An arginine juts from a helix of the target, a YwqH-like family protein from Virgibacillus, on a surface that mixes lysines with hydrophobic side chains. The binder is a nanobody, numbered sequentially along its chain. All structures and binding effects described here come from calculation rather than experiment.

Target sequence: MSADLYSINSELMEVQRLIGAQSLSLAGQREKLSRLEKALRDLHNSKSDFYETEEICSKPGFAAKTFHGNHARDLTELKEGDLRKSFAYIPDHQIAAVEDKIQEKIRMIEGEMRSLKSSISSLESRRSTLQVRKQEVQSQT

Starting nanobody: QVQLQESGGGLVQPGGSLRLSCAASGTFIRFADMGWYRQAPGKERELVASITSDGSTNYAESVEGRFTISRDNVKNTLYLQMNSLKPEDTAMYYCRDELWDSWGQGTQVTVSS

Backbone model:
């Protein structure tokens, strides 16, 4: 086997290894993205449920709005505390902070995926070039 | 910033019990798949138990029936109840948040007579 053919085959092996490794990495990033997108949807839905729960607790049918004494506030605090425990009550700015962090991580993963896709495409083009060169070298012998 | 703090490890005799805790801050564990991992000296880190955001659980065969994963979304804390402990359960135990790929510092569990 000529020195040129050994060199071509060696580079083909490495390019194919890199395509495989980066394709696995890309699939992993897609799974992470899917989980983050689900978490973002779940967080958004919890915000809607939180607002609906707060409205229910604030309605006249709830004792909280019809009482103005300390005993009514104590009862209201107990009920709100129980609802907060049940729904894991979360201040609005903490919700927004977590939402922002999820969106930031999504953007980072999308950037990594674009970089991997570009790299895989370049490697695939290099593989095609090497395969043509290999055929040319083989046909000359 | 997401932080996970494990506690509850220690030295116990074979057949004893421990409950590990993992307190989370900077995130809400109710939205994440969570897991407990362990690493014994000279071995690779392995999954022990996992719980999905929807509450489904999975266990390594070596601990099934002895360990129970759970969480308290109000306290934002993940638990691992470990019963019928064996010397081979000796390891550093780590909490992981699969959403953030975040790890705690670990808590040592040593099972020795």
């Amino acid at each position: 086997m000529s020195a040129d053919l050994y060199s071509i085959n060696s580079e083909l092996m490495e390019v194919q290894r890199l395509i495989g490794a980066q394709s696995l990495s890309l699939a992993g990033q897609r799974e992470k993205l899917s989980r983050l997108e689900k978490a973002l949807r779940d967080l958004h839905n919890s915000k809607s449920d939180f607002y609906e729960t707060e409205e229910i607790c604030s309605k006249p049918g709830f004792a909280a709005k019809t009482f103005h004494g300390n005993h009514a506030r104590d009862l209201t605090e107990l009920k709100e505390g129980d609802l907060r425990k049940s729904f894991a009550y979360i201040p609005d700015h903490q919700i927004a902070a977590v939402e922002d962090k999820i969106q930031e991580k999504i953007r980072m993963i999308e950037g990594e995926m674009r970089s991997l896709k570009s790299s895989i495409s370049s490697l695939e083009s290099r593989r095609s070039t090497l395969q043509v060169r290999k055929q040319e070298v083989q046909s000359q012998t | 910033q997401v932080q996970l703090q494990e506690s509850g490890g220690g030295l116990v005799q074979p057949g004893g019990s421990l409950r590990l805790s993992c307190a989370a801050s900077g995130t809400f564990i109710r939205f994440a798949d969570m897991g407990w991992y362990r690493q014994a000296p000279g071995k690779e880190r392995e999954l022990v138990a996992s719980i999905t955001s929807d509450g489904s659980t999975n266990y390594a065969e070596s601990v099934e029936g002895r360990f129970t994963i759970s969480r308290d979304n109000v306290k934002n804390t993940l638990y691992l109840q470990m019963n019928s402990l064996k010397p081979e359960d000796t390891a550093m135990y780590y909490c992981r948040d699969e959403l953030w790929d975040s790890w705690g510092q670990g808590t040592q569990v040593t099972v020795s007579s």

In the starting model, CDR1 lays F28 and F31 against the target, CDR2 offers a hydrogen bond from S53, and CDR3 contributes L99, W100 and D101. Each step alters the working design, the best one so far, and is judged against it.

The first change is F28S, in a CDR1 residue that rests on the target's I90, Q94 and V98. Predicted binding is reduced. No reliable pose emerges, probably because a small, polar serine cannot cover this largely hydrophobic patch.

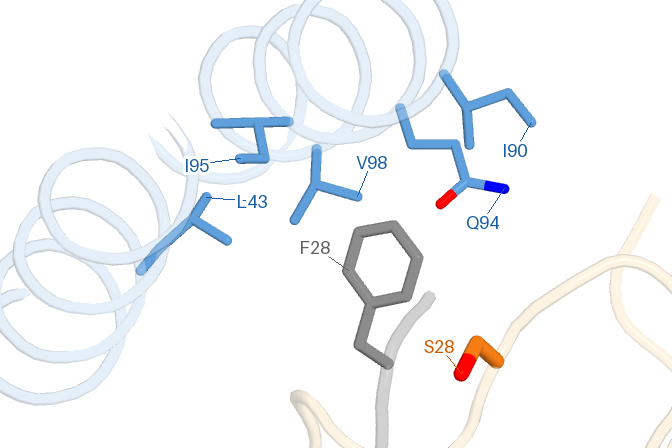
F28S near target I90, Q94 and V98, with the old side chain gray, the new one orange and target residues blue. Here and below, any dashes link polar atoms that lie close in one sampled model; the text goes by what most predictions agree on, which may be fewer bonds.

G26F/F28K replaces the same phenylalanine along with a nearby glycine that grazes target V98. The pair is inferior by the score, and its placement is uncertain. Lysine would bring charge onto the hydrophobic patch, though the added ring at 26 could also be responsible.

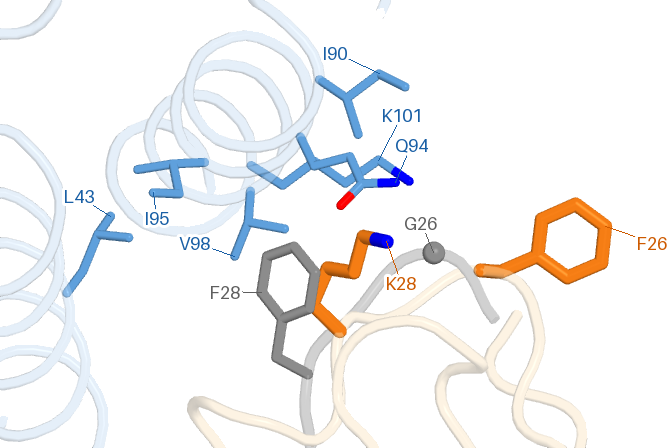
G26F/F28K with target I90, Q94, V98 and K101.

R30E/S53R alters a CDR1 arginine that just reaches target S46 and the CDR2 serine that hydrogen-bonds to target K38. Predicted binding is reduced, with no dependable pose. An arginine facing K38 could be repelled, but the two changes cannot be separated.

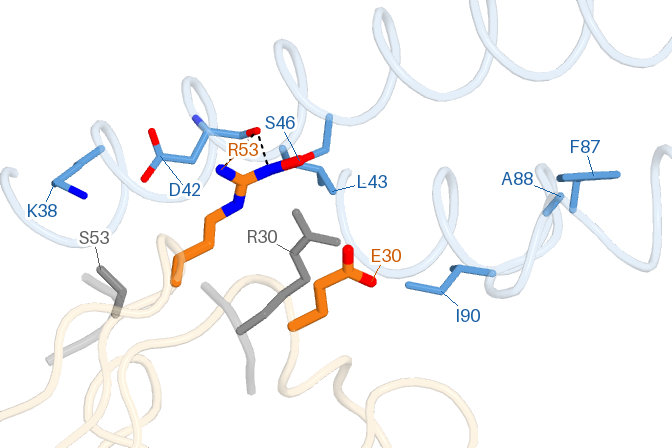
R30E/S53R with target K38, D42 and S46.

F28M/L99I changes the ring on target I90, Q94 and V98 and the CDR3 leucine on target L36 and A39. By the score, this variant is inferior, and the model cannot place it with confidence. Both replacements are hydrophobic, so shape may matter at one or both sites.

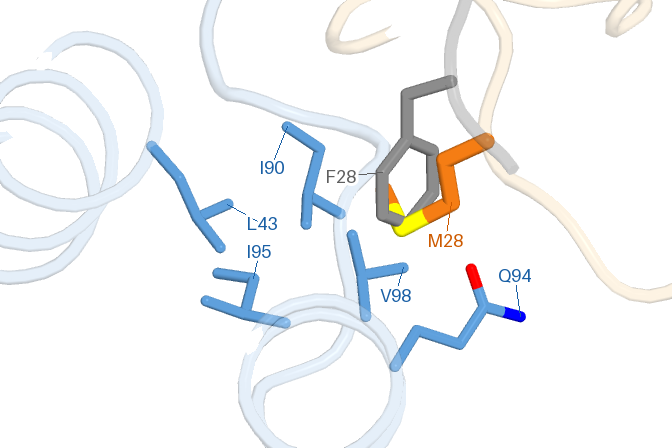
F28M with target I90, Q94 and V98.

L99P changes only the leucine lying on target L36 and A39. Predicted binding is reduced and the pose becomes unreliable. Proline has less reach and constrains the backbone, either of which could unseat CDR3.

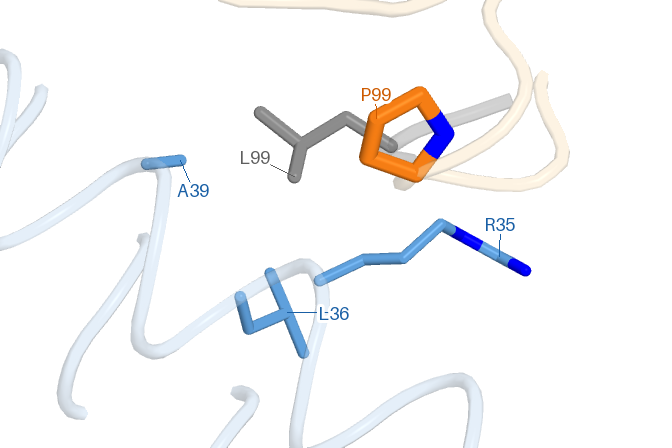
L99P, laid onto the earlier design's pose, with target R35, L36 and A39.

Further along CDR3, W100E/D101Y replaces a tryptophan resting on target K101, I102 and K105 and an aspartate salt-bridged to target K32. The result is inferior by the score, with no convincing arrangement. Glutamate might suit the lysines, but it is probably a poor cover for I102, and the aspartate's charge goes at the same time.

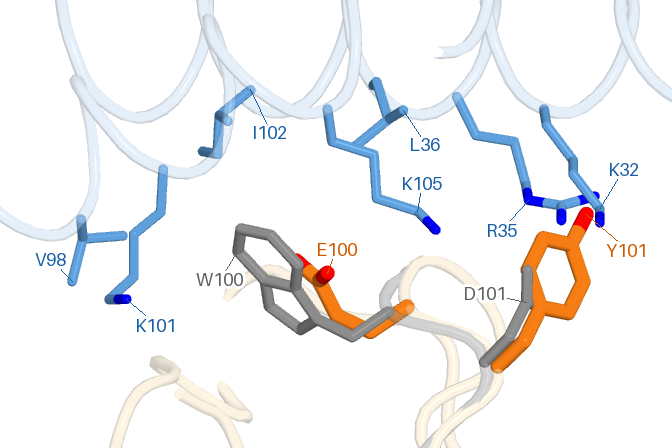
W100E/D101Y, laid onto the earlier design's pose, with target K32, K101, I102 and K105.

D54Q alters a CDR2 aspartate that only brushes target K38. Predicted binding is reduced, and no trustworthy pose is found. So faint a contact explains little, although a negative charge may help near this basic stretch of helix.

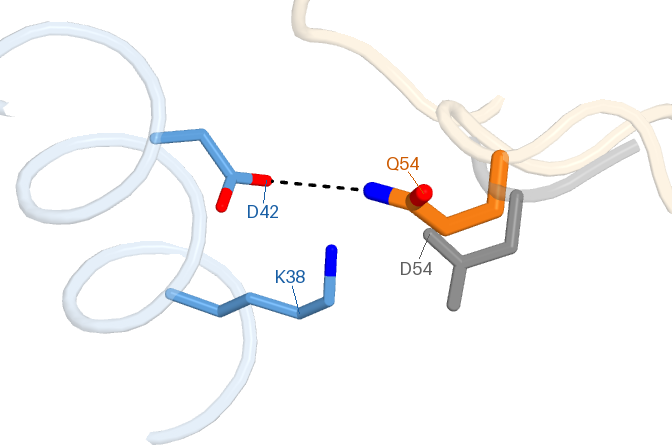
D54Q with target K38 and D42.

A32S/T57I changes a residue each in CDR1 and CDR2, neither in steady contact with the target. The pair is superior by the score and becomes the working design. The new side chains make no steady contact either, but the binder's L99 now packs against target R35. The effect may be indirect, through loop positioning, and neither change can be credited alone.

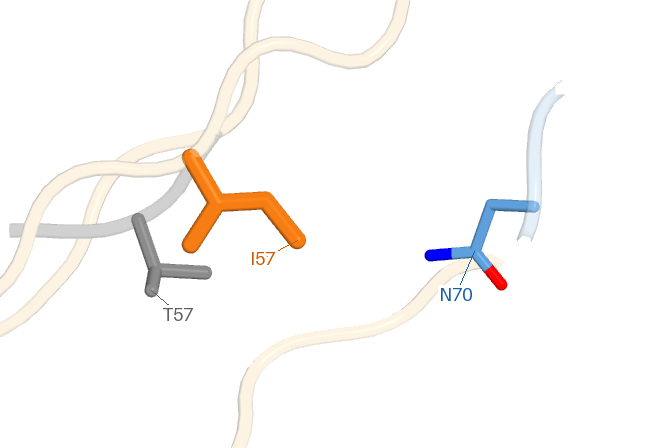
T57I with target N70.

F28Q revisits the phenylalanine, which now touches target I95 as well as I90, Q94 and V98. Predicted binding is reduced. The complex has no well-defined pose, suggesting that a polar amide cannot stand in for the ring.

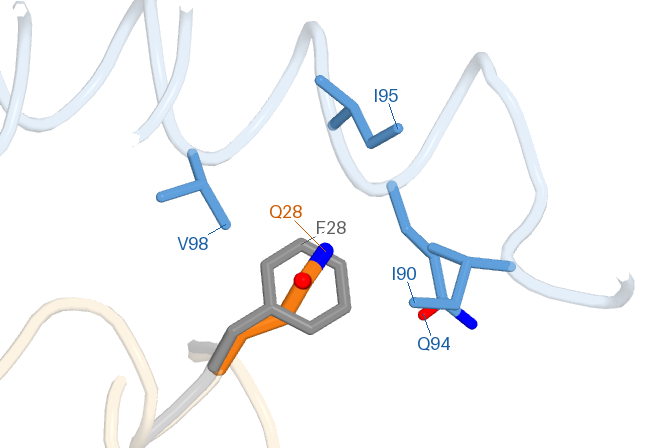
F28Q, laid onto the earlier design's pose, with target I90, Q94, I95 and V98.

G26E puts an acid in place of the glycine that skims target V98 and K101. Predicted binding is essentially unchanged, so the glycine stays. The glutamate forms a salt bridge and a backbone hydrogen bond with K101, while the binder's F28 loses target I95. The gain and loss may cancel, and exposed salt bridges often add little because water competes for both partners.

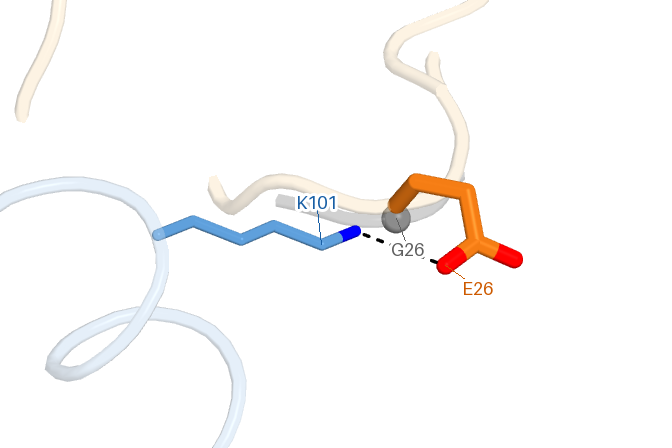
G26E with target K101.

With F28P, proline replaces the ring lying across target I90, Q94, I95 and V98. The variant is inferior by the score and cannot be positioned reliably. Proline probably covers too little of the patch and may also distort CDR1.

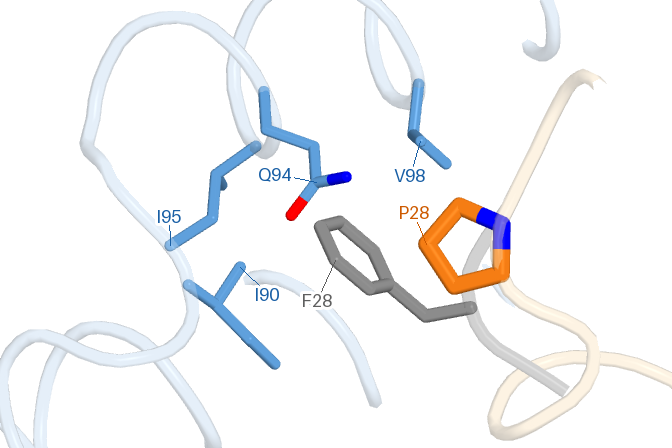
F28P with target I90, Q94, I95 and V98.

R30N/D33E makes two changes in CDR1, where R30 now hydrogen-bonds to target S46 and pairs with target D49, and D33 lightly touches target R35. Predicted binding is reduced, leaving the pose in doubt. Asparagine cannot keep the salt bridge, and the longer acid may fit badly, so either could contribute.

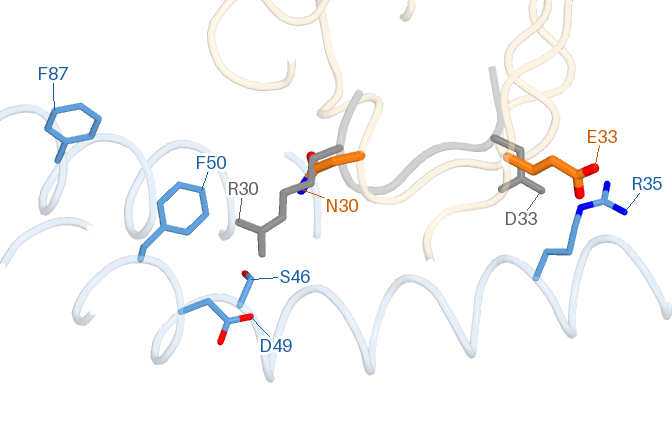
R30N/D33E with target R35, S46 and D49.

D101Y, now on its own, replaces the aspartate paired with target K32. Predicted binding is about the same, and the change is not kept. Tyrosine packs against K32 and hydrogen-bonds to target R35, which also gains a backbone hydrogen bond with the binder's E98. These contacts plausibly offset the lost salt bridge. They also cast suspicion on W100E in the earlier pair, although that was made on the starting design.

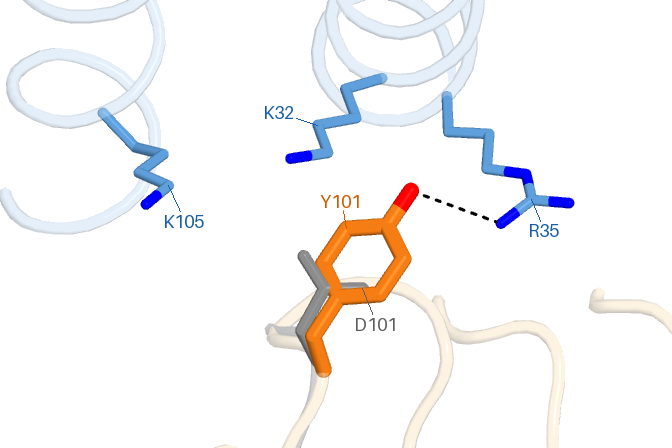
D101Y with target K32, R35 and K105.

F31K/E98T changes the CDR1 ring that lies on target D42, L43 and S46 and a CDR3 glutamate at the fringe of target R35. The variant is far inferior by the score, with no credible pose. Lost packing on L43 is a plausible cause, as is a more positive binder facing a basic surface.

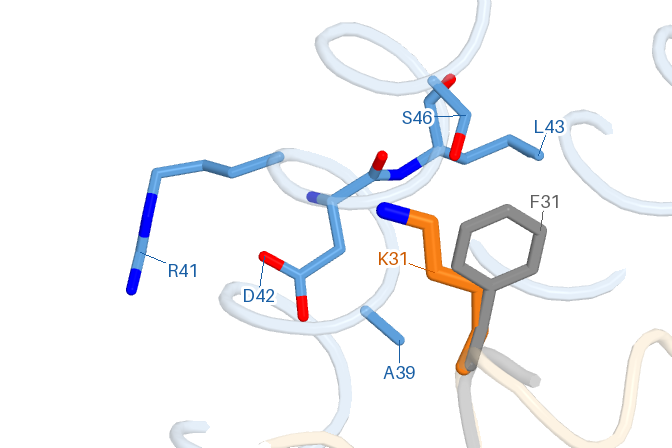
F31K, laid onto the earlier design's pose, with target D42, L43 and S46.

G55S adds a small side chain at a CDR2 position with no lasting target contact. Predicted binding is effectively unchanged. The serine finds no steady partner either, and the working design keeps its glycine.

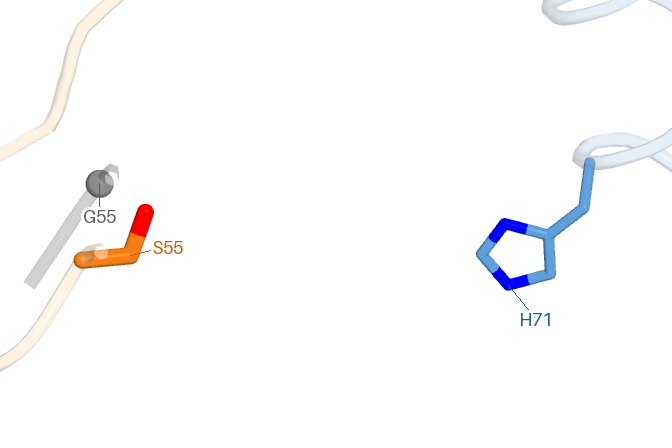
G55S with target H71.

W100L exchanges the tryptophan on target K101, I102 and K105 for a smaller hydrophobic residue. Predicted binding is greatly improved, and this becomes the working design. Leucine keeps the packing on K101 and I102. The binder's V2 now reaches target K101, while its D33 forms a salt bridge and its S53 a hydrogen bond with target R35. The binder's R30 loses its hydrogen bond to target S46, and its L99 leaves target A39. Such scattered shifts suggest that the smaller side chain lets the whole nanobody settle differently while still covering I102.

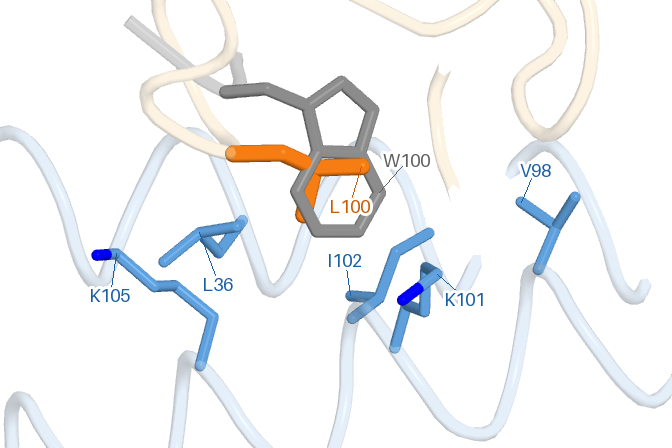
W100L with target K101, I102 and K105.

T52Q/D101Q alters a CDR2 threonine that grazes target R35 and the aspartate that now forms salt bridges with target K32 and K105. By the score, the pair is inferior. The binder's Q52 packs on R35 and its Q101 hydrogen-bonds to K105, but both salt bridges go. So do the binder's contacts from V2 to target K101, D54 to target R35 and E98 to target K32. Lost charge pairing may be the cost, though tyrosine was tolerated at 101 earlier and Q52 could be displacing D54.

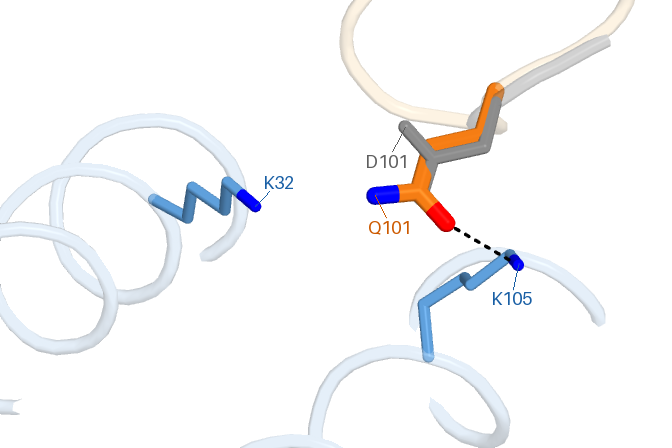
D101Q with target K32 and K105.

F28Y/D54T adds a hydroxyl to the ring now on target L43, I90, Q94 and V98, and removes the aspartate paired with target R35. Predicted binding is sharply reduced. Tyrosine hydrogen-bonds to Q94 and trades I90 for I95, while threonine merely brushes target K38. The shifted ring, the missing salt bridge or both may be responsible.

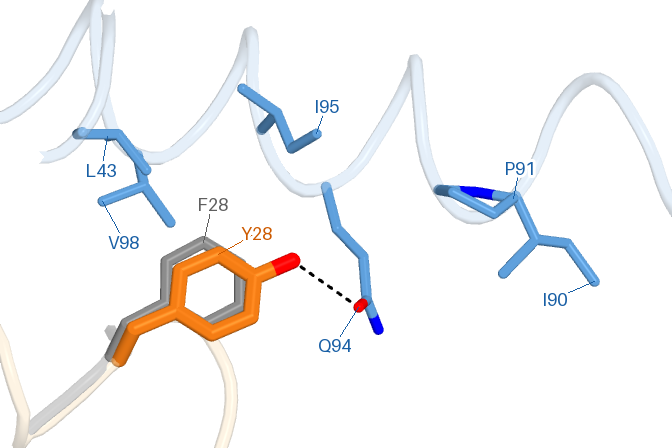
F28Y with target L43, I90, Q94, I95 and V98.

The best design overall carries A32S/T57I/W100L. It is far superior to the start by the score, although its modelled interface is only moderately confident.

Final nanobody: QVQLQESGGGLVQPGGSLRLSCAASGTFIRFSDMGWYRQAPGKERELVASITSDGSINYAESVEGRFTISRDNVKNTLYLQMNSLKPEDTAMYYCRDELLDSWGQGTQVTVSS

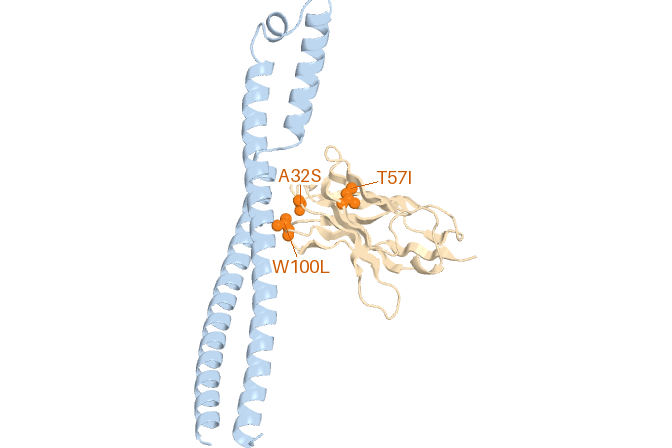
The final complex, with the target pale blue, the binder pale orange and side chains that differ from the start as orange spheres.

The predictions favor hydrophobic side chains of the right size. Phenylalanine at binder position 28 covers target L43, I90, Q94 and V98, and every variant replacing it fared worse, though several carried a second change. F31, tested only in a pair, lies on target D42, L43 and S46. Leucine suits binder position 99, against target R35 and L36, and position 100, against target K101 and I102, where it clearly outperforms tryptophan.

Around this packing, the models favor acidic and hydrogen-bonding partners for the target's positive charges. Target R35 engages the binder's D33, S53 and D54, while target K32 and K105 pair with the binder's D101. The binder's R96 remains near the like-charged target K32, an untested possible weakness. The predictions argue against polar residues on the hydrophobic patches, proline at binder positions 28 or 99, and giving up D54. An extra salt bridge at the rim, as with G26E, need not improve predicted binding.